# Mutating a nanobody against a Flavobacterium DUF3592 protein

The target is a DUF3592 domain-containing protein from Flavobacterium, possibly a single domain of it.

Target sequence: MTGVLYLMGLKSWNNRLKEIAFIKQDFGITKGIVTKKKTYKGHSVSLQYFVEGIFYEGKDGFDKKYQNDFEEGDSITIKYSRIKPELIINQFNTNY

Starting nanobody, numbered sequentially: QVQLVESGGRLVQTGGSLRLSCAASGDVSSINAMGWFRQAPGKEREFVAAIPWQTEVTYYADSVAGRFTISRDNAKNTVALQMNSLKPEDTAIYYCAAYPNGKRPSSEKYWGQGTQVTVSS

Predicted structure:
């Protein structure tokens, strides 16, 4: 069981790195509205945003040092993939 | 069960300004956002601007950014589109749209009847 969880963690990390590289190849910039911020058991943010008239929801992490820099209801800057706009990275996710 | 009624479309000269208005009625609590789309003859309907119901954040198509301003009056359940520096390419039927709650991602919208904007040379 422990080895399976470890391998699943490595696969999840590798998938996220590929998504971030994919976003960086061809991205747009927009404002996302924070609908949920989690600081318990991790650091994640849920966002709503528009791309060309289509309403999206996305989720991302953020660096712990910025946890007090934004709140639910705030707008924050996001990069989105022009090919798959549901893939996003926000301004407070600086580890990439 | 949301009804949308646009007004304000007319003929204007190139470089002119125009303000469109859209009133929402019925079950307005079922809306997340409102916006504007437009359709020129022989073209598909395209996004112009949107404003979510609960925030001051606004969204614009690149072709109108800096020239058009969307605003909202929650007391009257209306949105407006201020259009400045109009060009012949802005000629279209302008449609008000409302985005229903609980649809993600959604192409389903409530639509108004449209209002004609014509920009002459």

All structures and changes in binding described here were computed, and none was measured.

## Step 1: N32Q and G102P

The binder's N32, in CDR1, only grazed the target's F55, and G102, in CDR3, had no stable contact. Mutating both raised predicted affinity, and this design became the reference, the baseline for subsequent steps.

Q32 hydrogen-bonded to target Q48 and rested on F55, while P102 lay against target F55, Y56 and E57. The binder's Y59 also gained contact with target I33, and its Y99 with F55. Glutamine's longer reach and proline's rigid ring may both have helped, but their contributions cannot be separated.

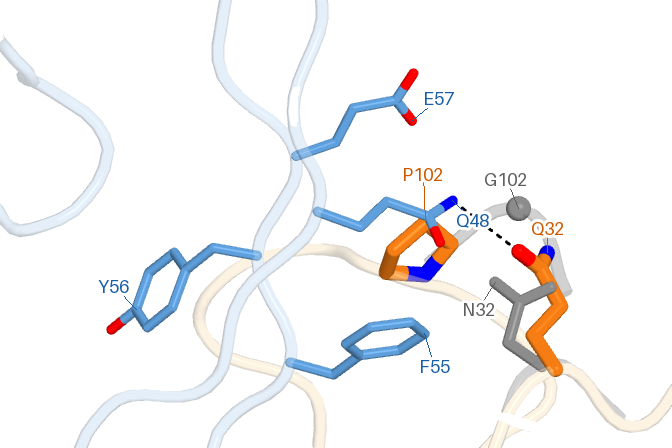
N32Q and G102P beside target Q48, F55, Y56 and E57, with old side chains gray, new ones orange and target residues blue. Only one of the repeated predictions is pictured each time, with dashes for its possible hydrogen bonds; the description keeps to bonds found in a majority of the models.

## Step 2: V57L

V57, in the binder's CDR2, sat against target I33. With leucine there, the design was less likely to bind, by the model, and the reference stayed.

L57 reached target K31, G32, I33 and S75, but the binder's P52 and Y59 both lost I33. The longer side chain may have gained its contacts at its neighbours' expense.

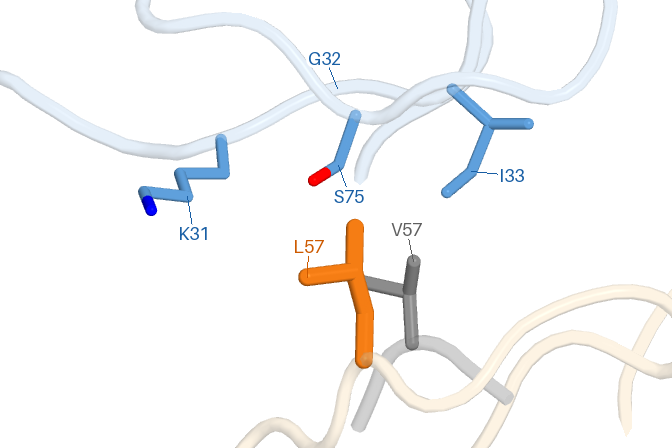
V57L with target K31, G32, I33 and S75.

## Step 3: Y59E

The binder's Y59, in CDR2, hydrogen-bonded to the backbone of target K31 and lay against I33, Y49 and F50. Glutamate brought a large predicted loss and was dropped.

The model could no longer place the binder confidently. A charged carboxylate probably suits this largely nonpolar site poorly, and it cannot donate a hydrogen bond as tyrosine does.

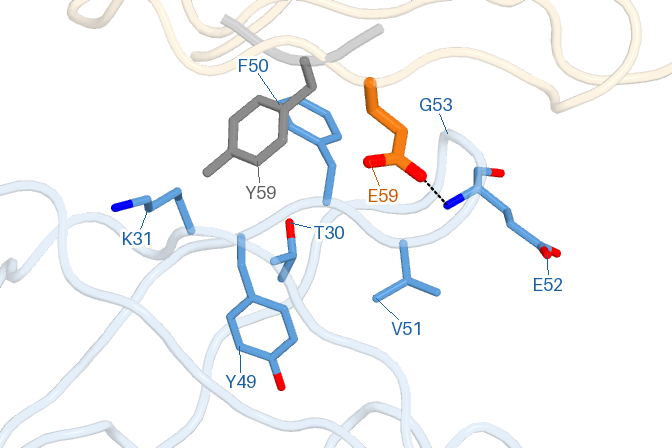
Y59E near target K31, Y49, F50 and E52.

## Step 4: P102K

The binder's P102 lay along target F55, Y56 and E57. Predicted affinity fell with lysine, so proline stayed.

K102 touched only E57. The opposite charges apparently did not make up for losing proline's fit against the aromatic residues.

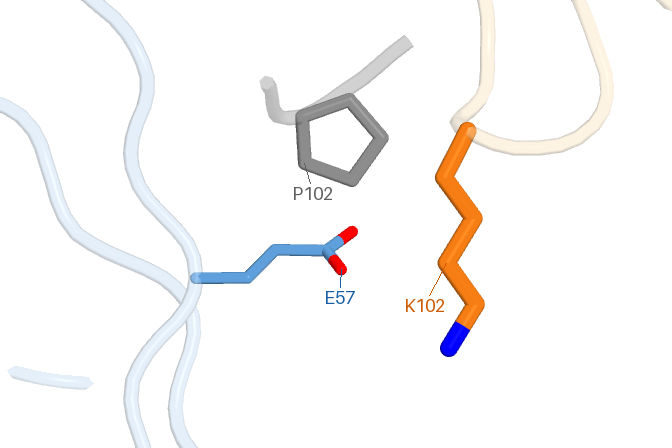
P102K with target E57.

## Step 5: Y99M

Y99, in the binder's CDR3, contacted target F50, G53 and F55 and hydrogen-bonded to the G53 backbone. The predicted effect of methionine was strongly negative, and it was discarded.

No reliable binding position emerged. Methionine is hydrophobic, but it lacks the flat ring and hydroxyl that this site probably needs.

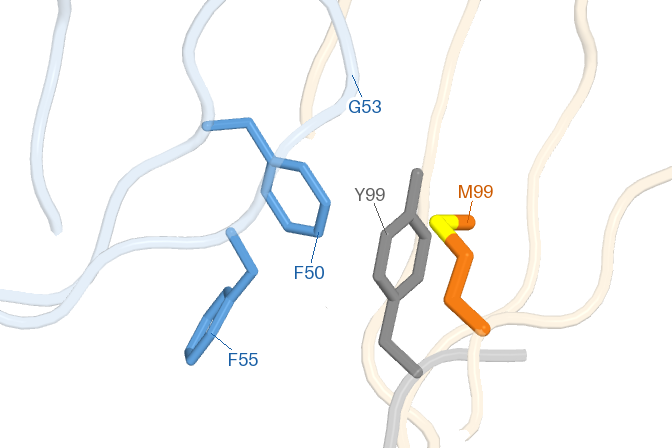
Y99M with target F50, G53 and F55.

## Step 6: T55G

The binder's T55, in CDR2, leaned on target I33. Removing its side chain gave a predicted gain and a new reference.

G55 only brushed target I33 and G73, and the binder's Y59 lost I33, so the contacts do not explain the gain. Glycine may have allowed the loop a more comfortable turn.

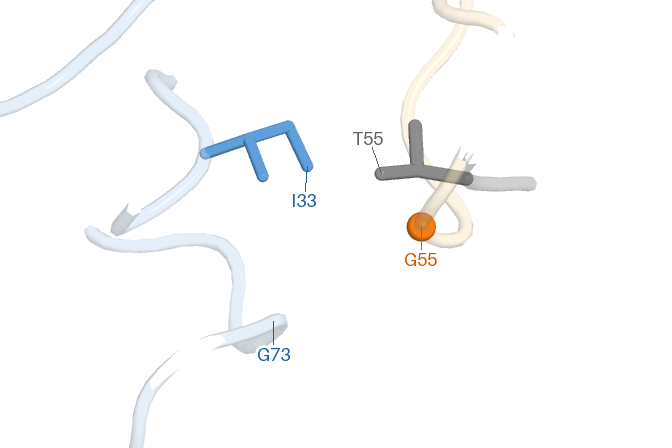
T55G with target I33 and G73.

## Step 7: R104P

The binder's R104, in CDR3, had begun with a salt bridge to target E57 and contact with F55, but by now held no steady contact. Proline made the design more likely to bind, by the model, and was carried forward.

P104 made no lasting contact either. Any benefit was presumably indirect, perhaps through a stiffer CDR3.

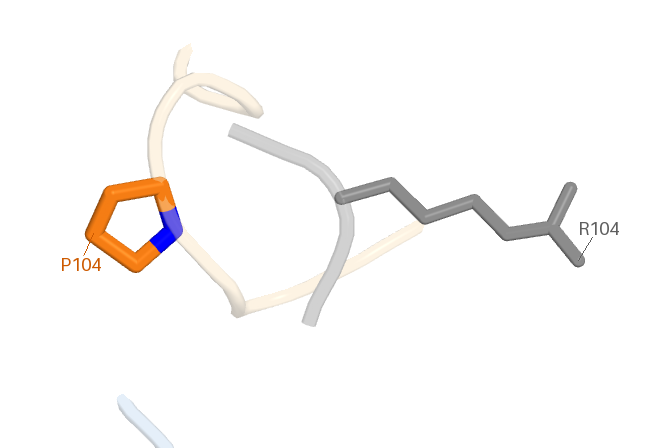
R104P, with no target residue close enough to be drawn.

## Step 8: Y99K and K103P

The binder's Y99 rested on target F50 and F55 and bonded to the G53 backbone, while K103, also in CDR3, skimmed target E57. Together these mutations lowered predicted affinity sharply, and neither was kept.

The arrangement of the complex became uncertain. Losing the tyrosine could account for this, as in step 5, but proline also removes a backbone NH and may have contributed.

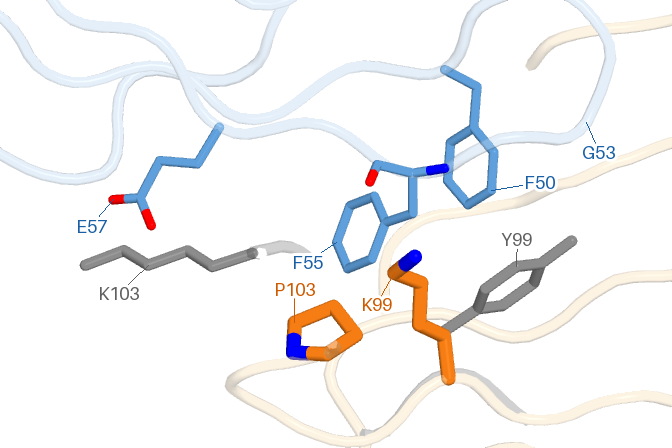
Y99K and K103P laid onto the reference's pose, with target F50, G53, F55 and E57.

## Step 9: V57L and K103S

The binder's V57 still touched target I33, and K103 barely reached target E57. The pair left predicted affinity about unchanged, and the reference stood.

L57 again met target K31, G32, I33 and S75, and S103 formed a backbone-to-backbone hydrogen bond with target F55. That bond may have offset the leucine penalty seen in step 2, although the reference had also changed since then.

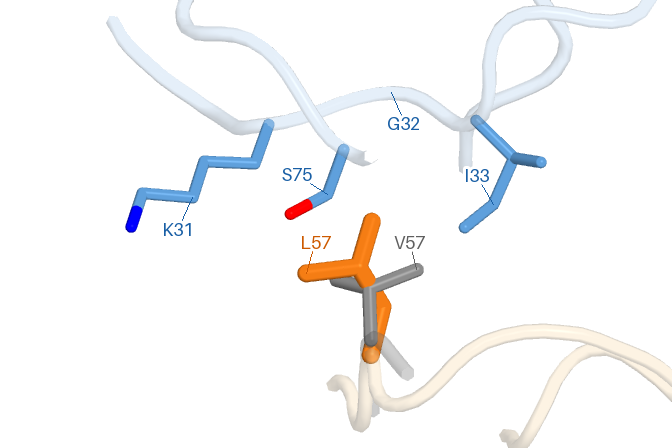
V57L with target K31, G32, I33 and S75.

## Step 10: Y59R

The binder's Y59 bonded to the target's K31 backbone and nestled against Y49 and F50. Arginine made binding far less likely, by the model, so tyrosine remained.

No dependable pose was found. With both charges now disfavoured here, the likelier explanation was loss of tyrosine's shape and hydrogen bond.

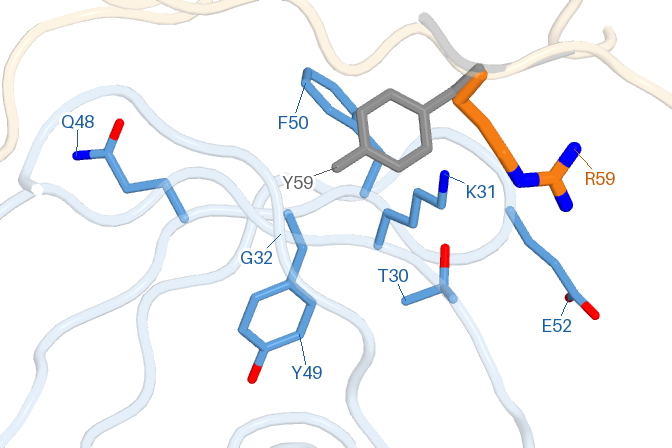
Y59R laid onto the reference's pose, near target K31, Y49 and F50.

## Step 11: P52I

The binder's P52, in CDR2, touched only target I33. The predicted effect of isoleucine was positive, and this design became the reference.

I52 kept I33 and extended to target Q48, Y49, F50 and F55. Its branched, nonpolar side chain probably filled space over this hydrophobic patch that proline had left open.

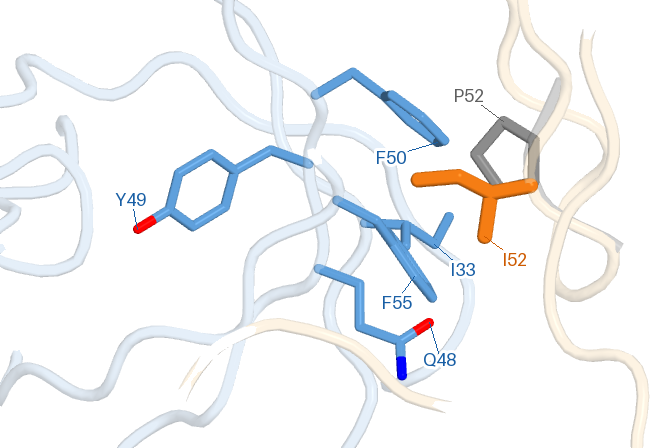
P52I with target I33, Q48, Y49, F50 and F55.

## Step 12: Y99L

The binder's Y99 still lay against target F50 and F55, bonded to the G53 backbone. Leucine produced a large predicted loss and was set aside.

The binder's placement was again unresolved. As with methionine, hydrophobic bulk seemed insufficient, though these mutations could not distinguish the ring's contribution from the hydroxyl's.

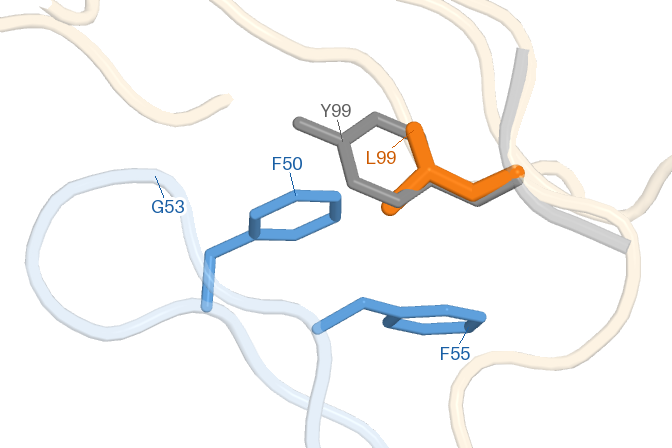
Y99L laid onto the reference's pose, with target F50, G53 and F55.

## Step 13: Y59G

The binder's Y59 contacted target K31, Y49 and F50 and kept its bond to the K31 backbone. Predicted affinity fell steeply with glycine, leaving the reference in place.

G59 hardly reached F50. The binder's I52 also lost target Y49, and its S107 lost both packing and a hydrogen bond with target F55. Since glycine adds no charge or bulk, this suggests that the tyrosine itself helped seat the wider interface.

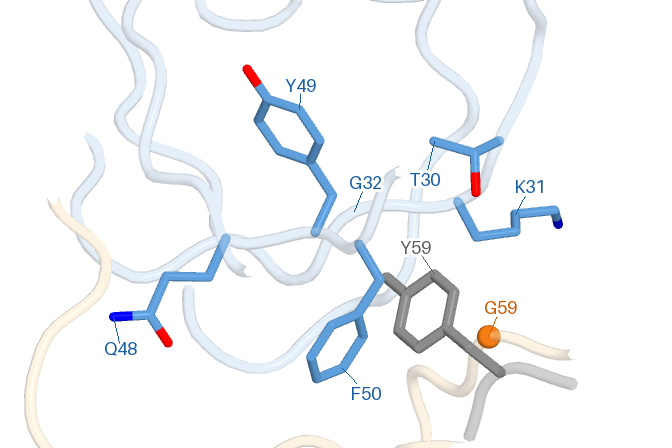
Y59G near target K31, Y49 and F50.

## Step 14: P102M

The binder's P102 still rested on target F55, Y56 and E57. Methionine had a strongly negative predicted effect and was not adopted.

M102 held no stable contact. The binder's K103 lost its backbone bond to target F55 and its contact with Y56, and I52 lost target Y49. Considered alongside lysine, this suggests that proline shaped the loop in a way long, flexible residues could not.

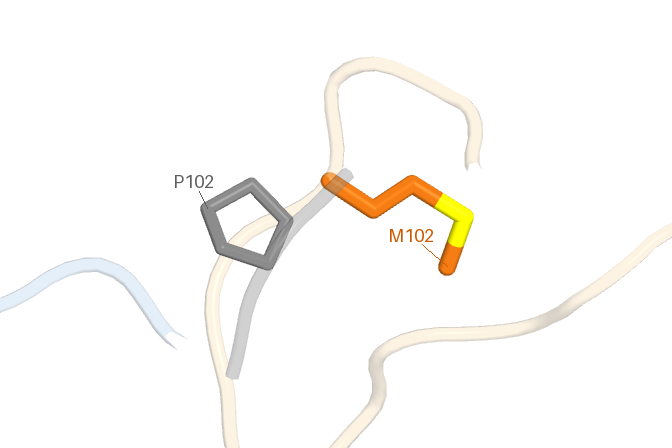
P102M, with no target residue close enough to be drawn.

## Step 15: Q54L and K103S

The binder's Q54, in CDR2, touched target T35. Its K103 now made backbone-to-backbone hydrogen bonds with target F55 and E57 and lay against Y56. The two mutations gave no clear predicted gain or loss and were not retained.

L54 added target I33 to its T35 contact, and S103 preserved lysine's interactions, as might be expected of bonds made by the backbone. The binder's P104 gained target E86, while S107 lost its bond to F55. These small changes may have cancelled out.

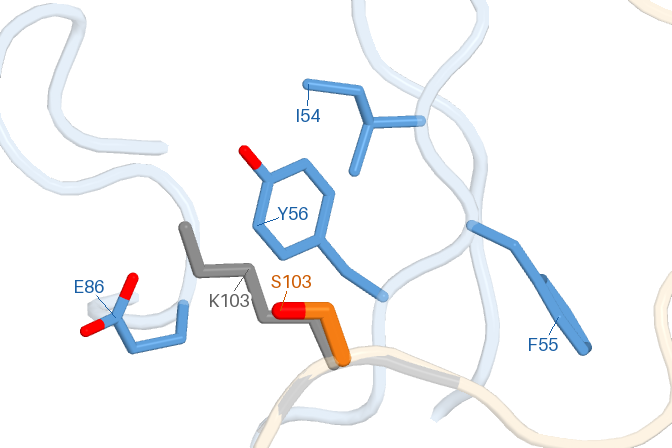
K103S with target I54, F55, Y56 and E86.

## Step 16: A33F

The binder's A33, in CDR1, was tucked against target F50 and F55. With phenylalanine, the design was much less likely to bind, by the model, and alanine stayed.

The model settled on no confident arrangement. A space suited to a methyl group probably could not hold an aromatic ring.

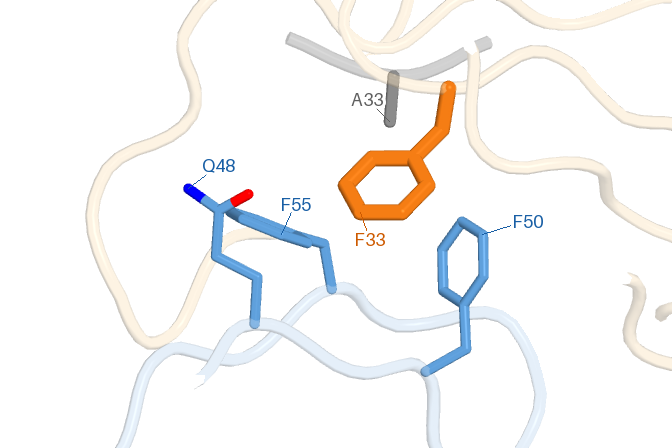
A33F with target Q48, F50 and F55.

## The final design

The best design was the reference from step 11, carrying N32Q, P52I, T55G, G102P and R104P. It was far more likely to bind than the start, by the model, and its predicted interface was confident.

Final sequence: QVQLVESGGRLVQTGGSLRLSCAASGDVSSIQAMGWFRQAPGKEREFVAAIIWQGEVTYYADSVAGRFTISRDNAKNTVALQMNSLKPEDTAIYYCAAYPNPKPPSSEKYWGQGTQVTVSS

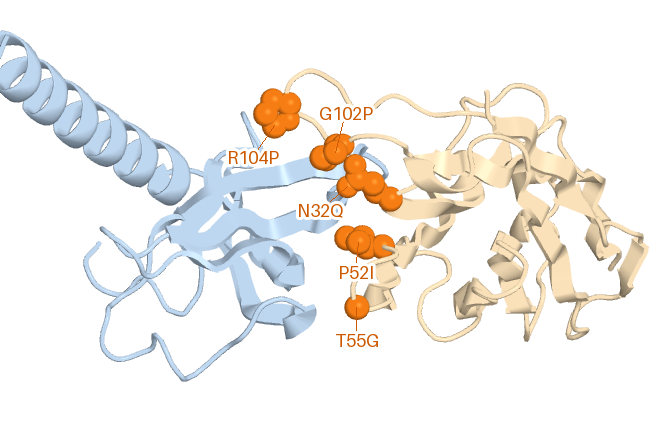
The final complex, with the target pale blue, the binder pale orange and the side chains that differ from the start shown as orange spheres.

## What this target wants from a binder

The predictions favor close nonpolar coverage of the target's I33, Y49, F50 and F55, combined with hydrogen bonds to its exposed backbone. The binder's Y59 and Y99 appear to be the anchors, each pairing aromatic packing with a bond to the target backbone, at K31 and G53 respectively. Between them, the model prefers branched, hydrophobic I52 and small A33. Q32 reaches target Q48, though it was never tested alone. The binder's framework F37 and F47 meet the target's loop around G53, but were not varied.

In the binder's CDR3, the predictions favor proline at 102, against target F55 to E57, and at 104, without steady contact. Position 103 bonds through its backbone and appears to accept lysine or serine. In CDR2, glycine is preferred to threonine at 55, and valine is the safer choice at 57.

The predictions argue against replacing either anchoring tyrosine with a non-aromatic residue, putting a bulky ring at binder position 33, or placing a long, flexible side chain at 102.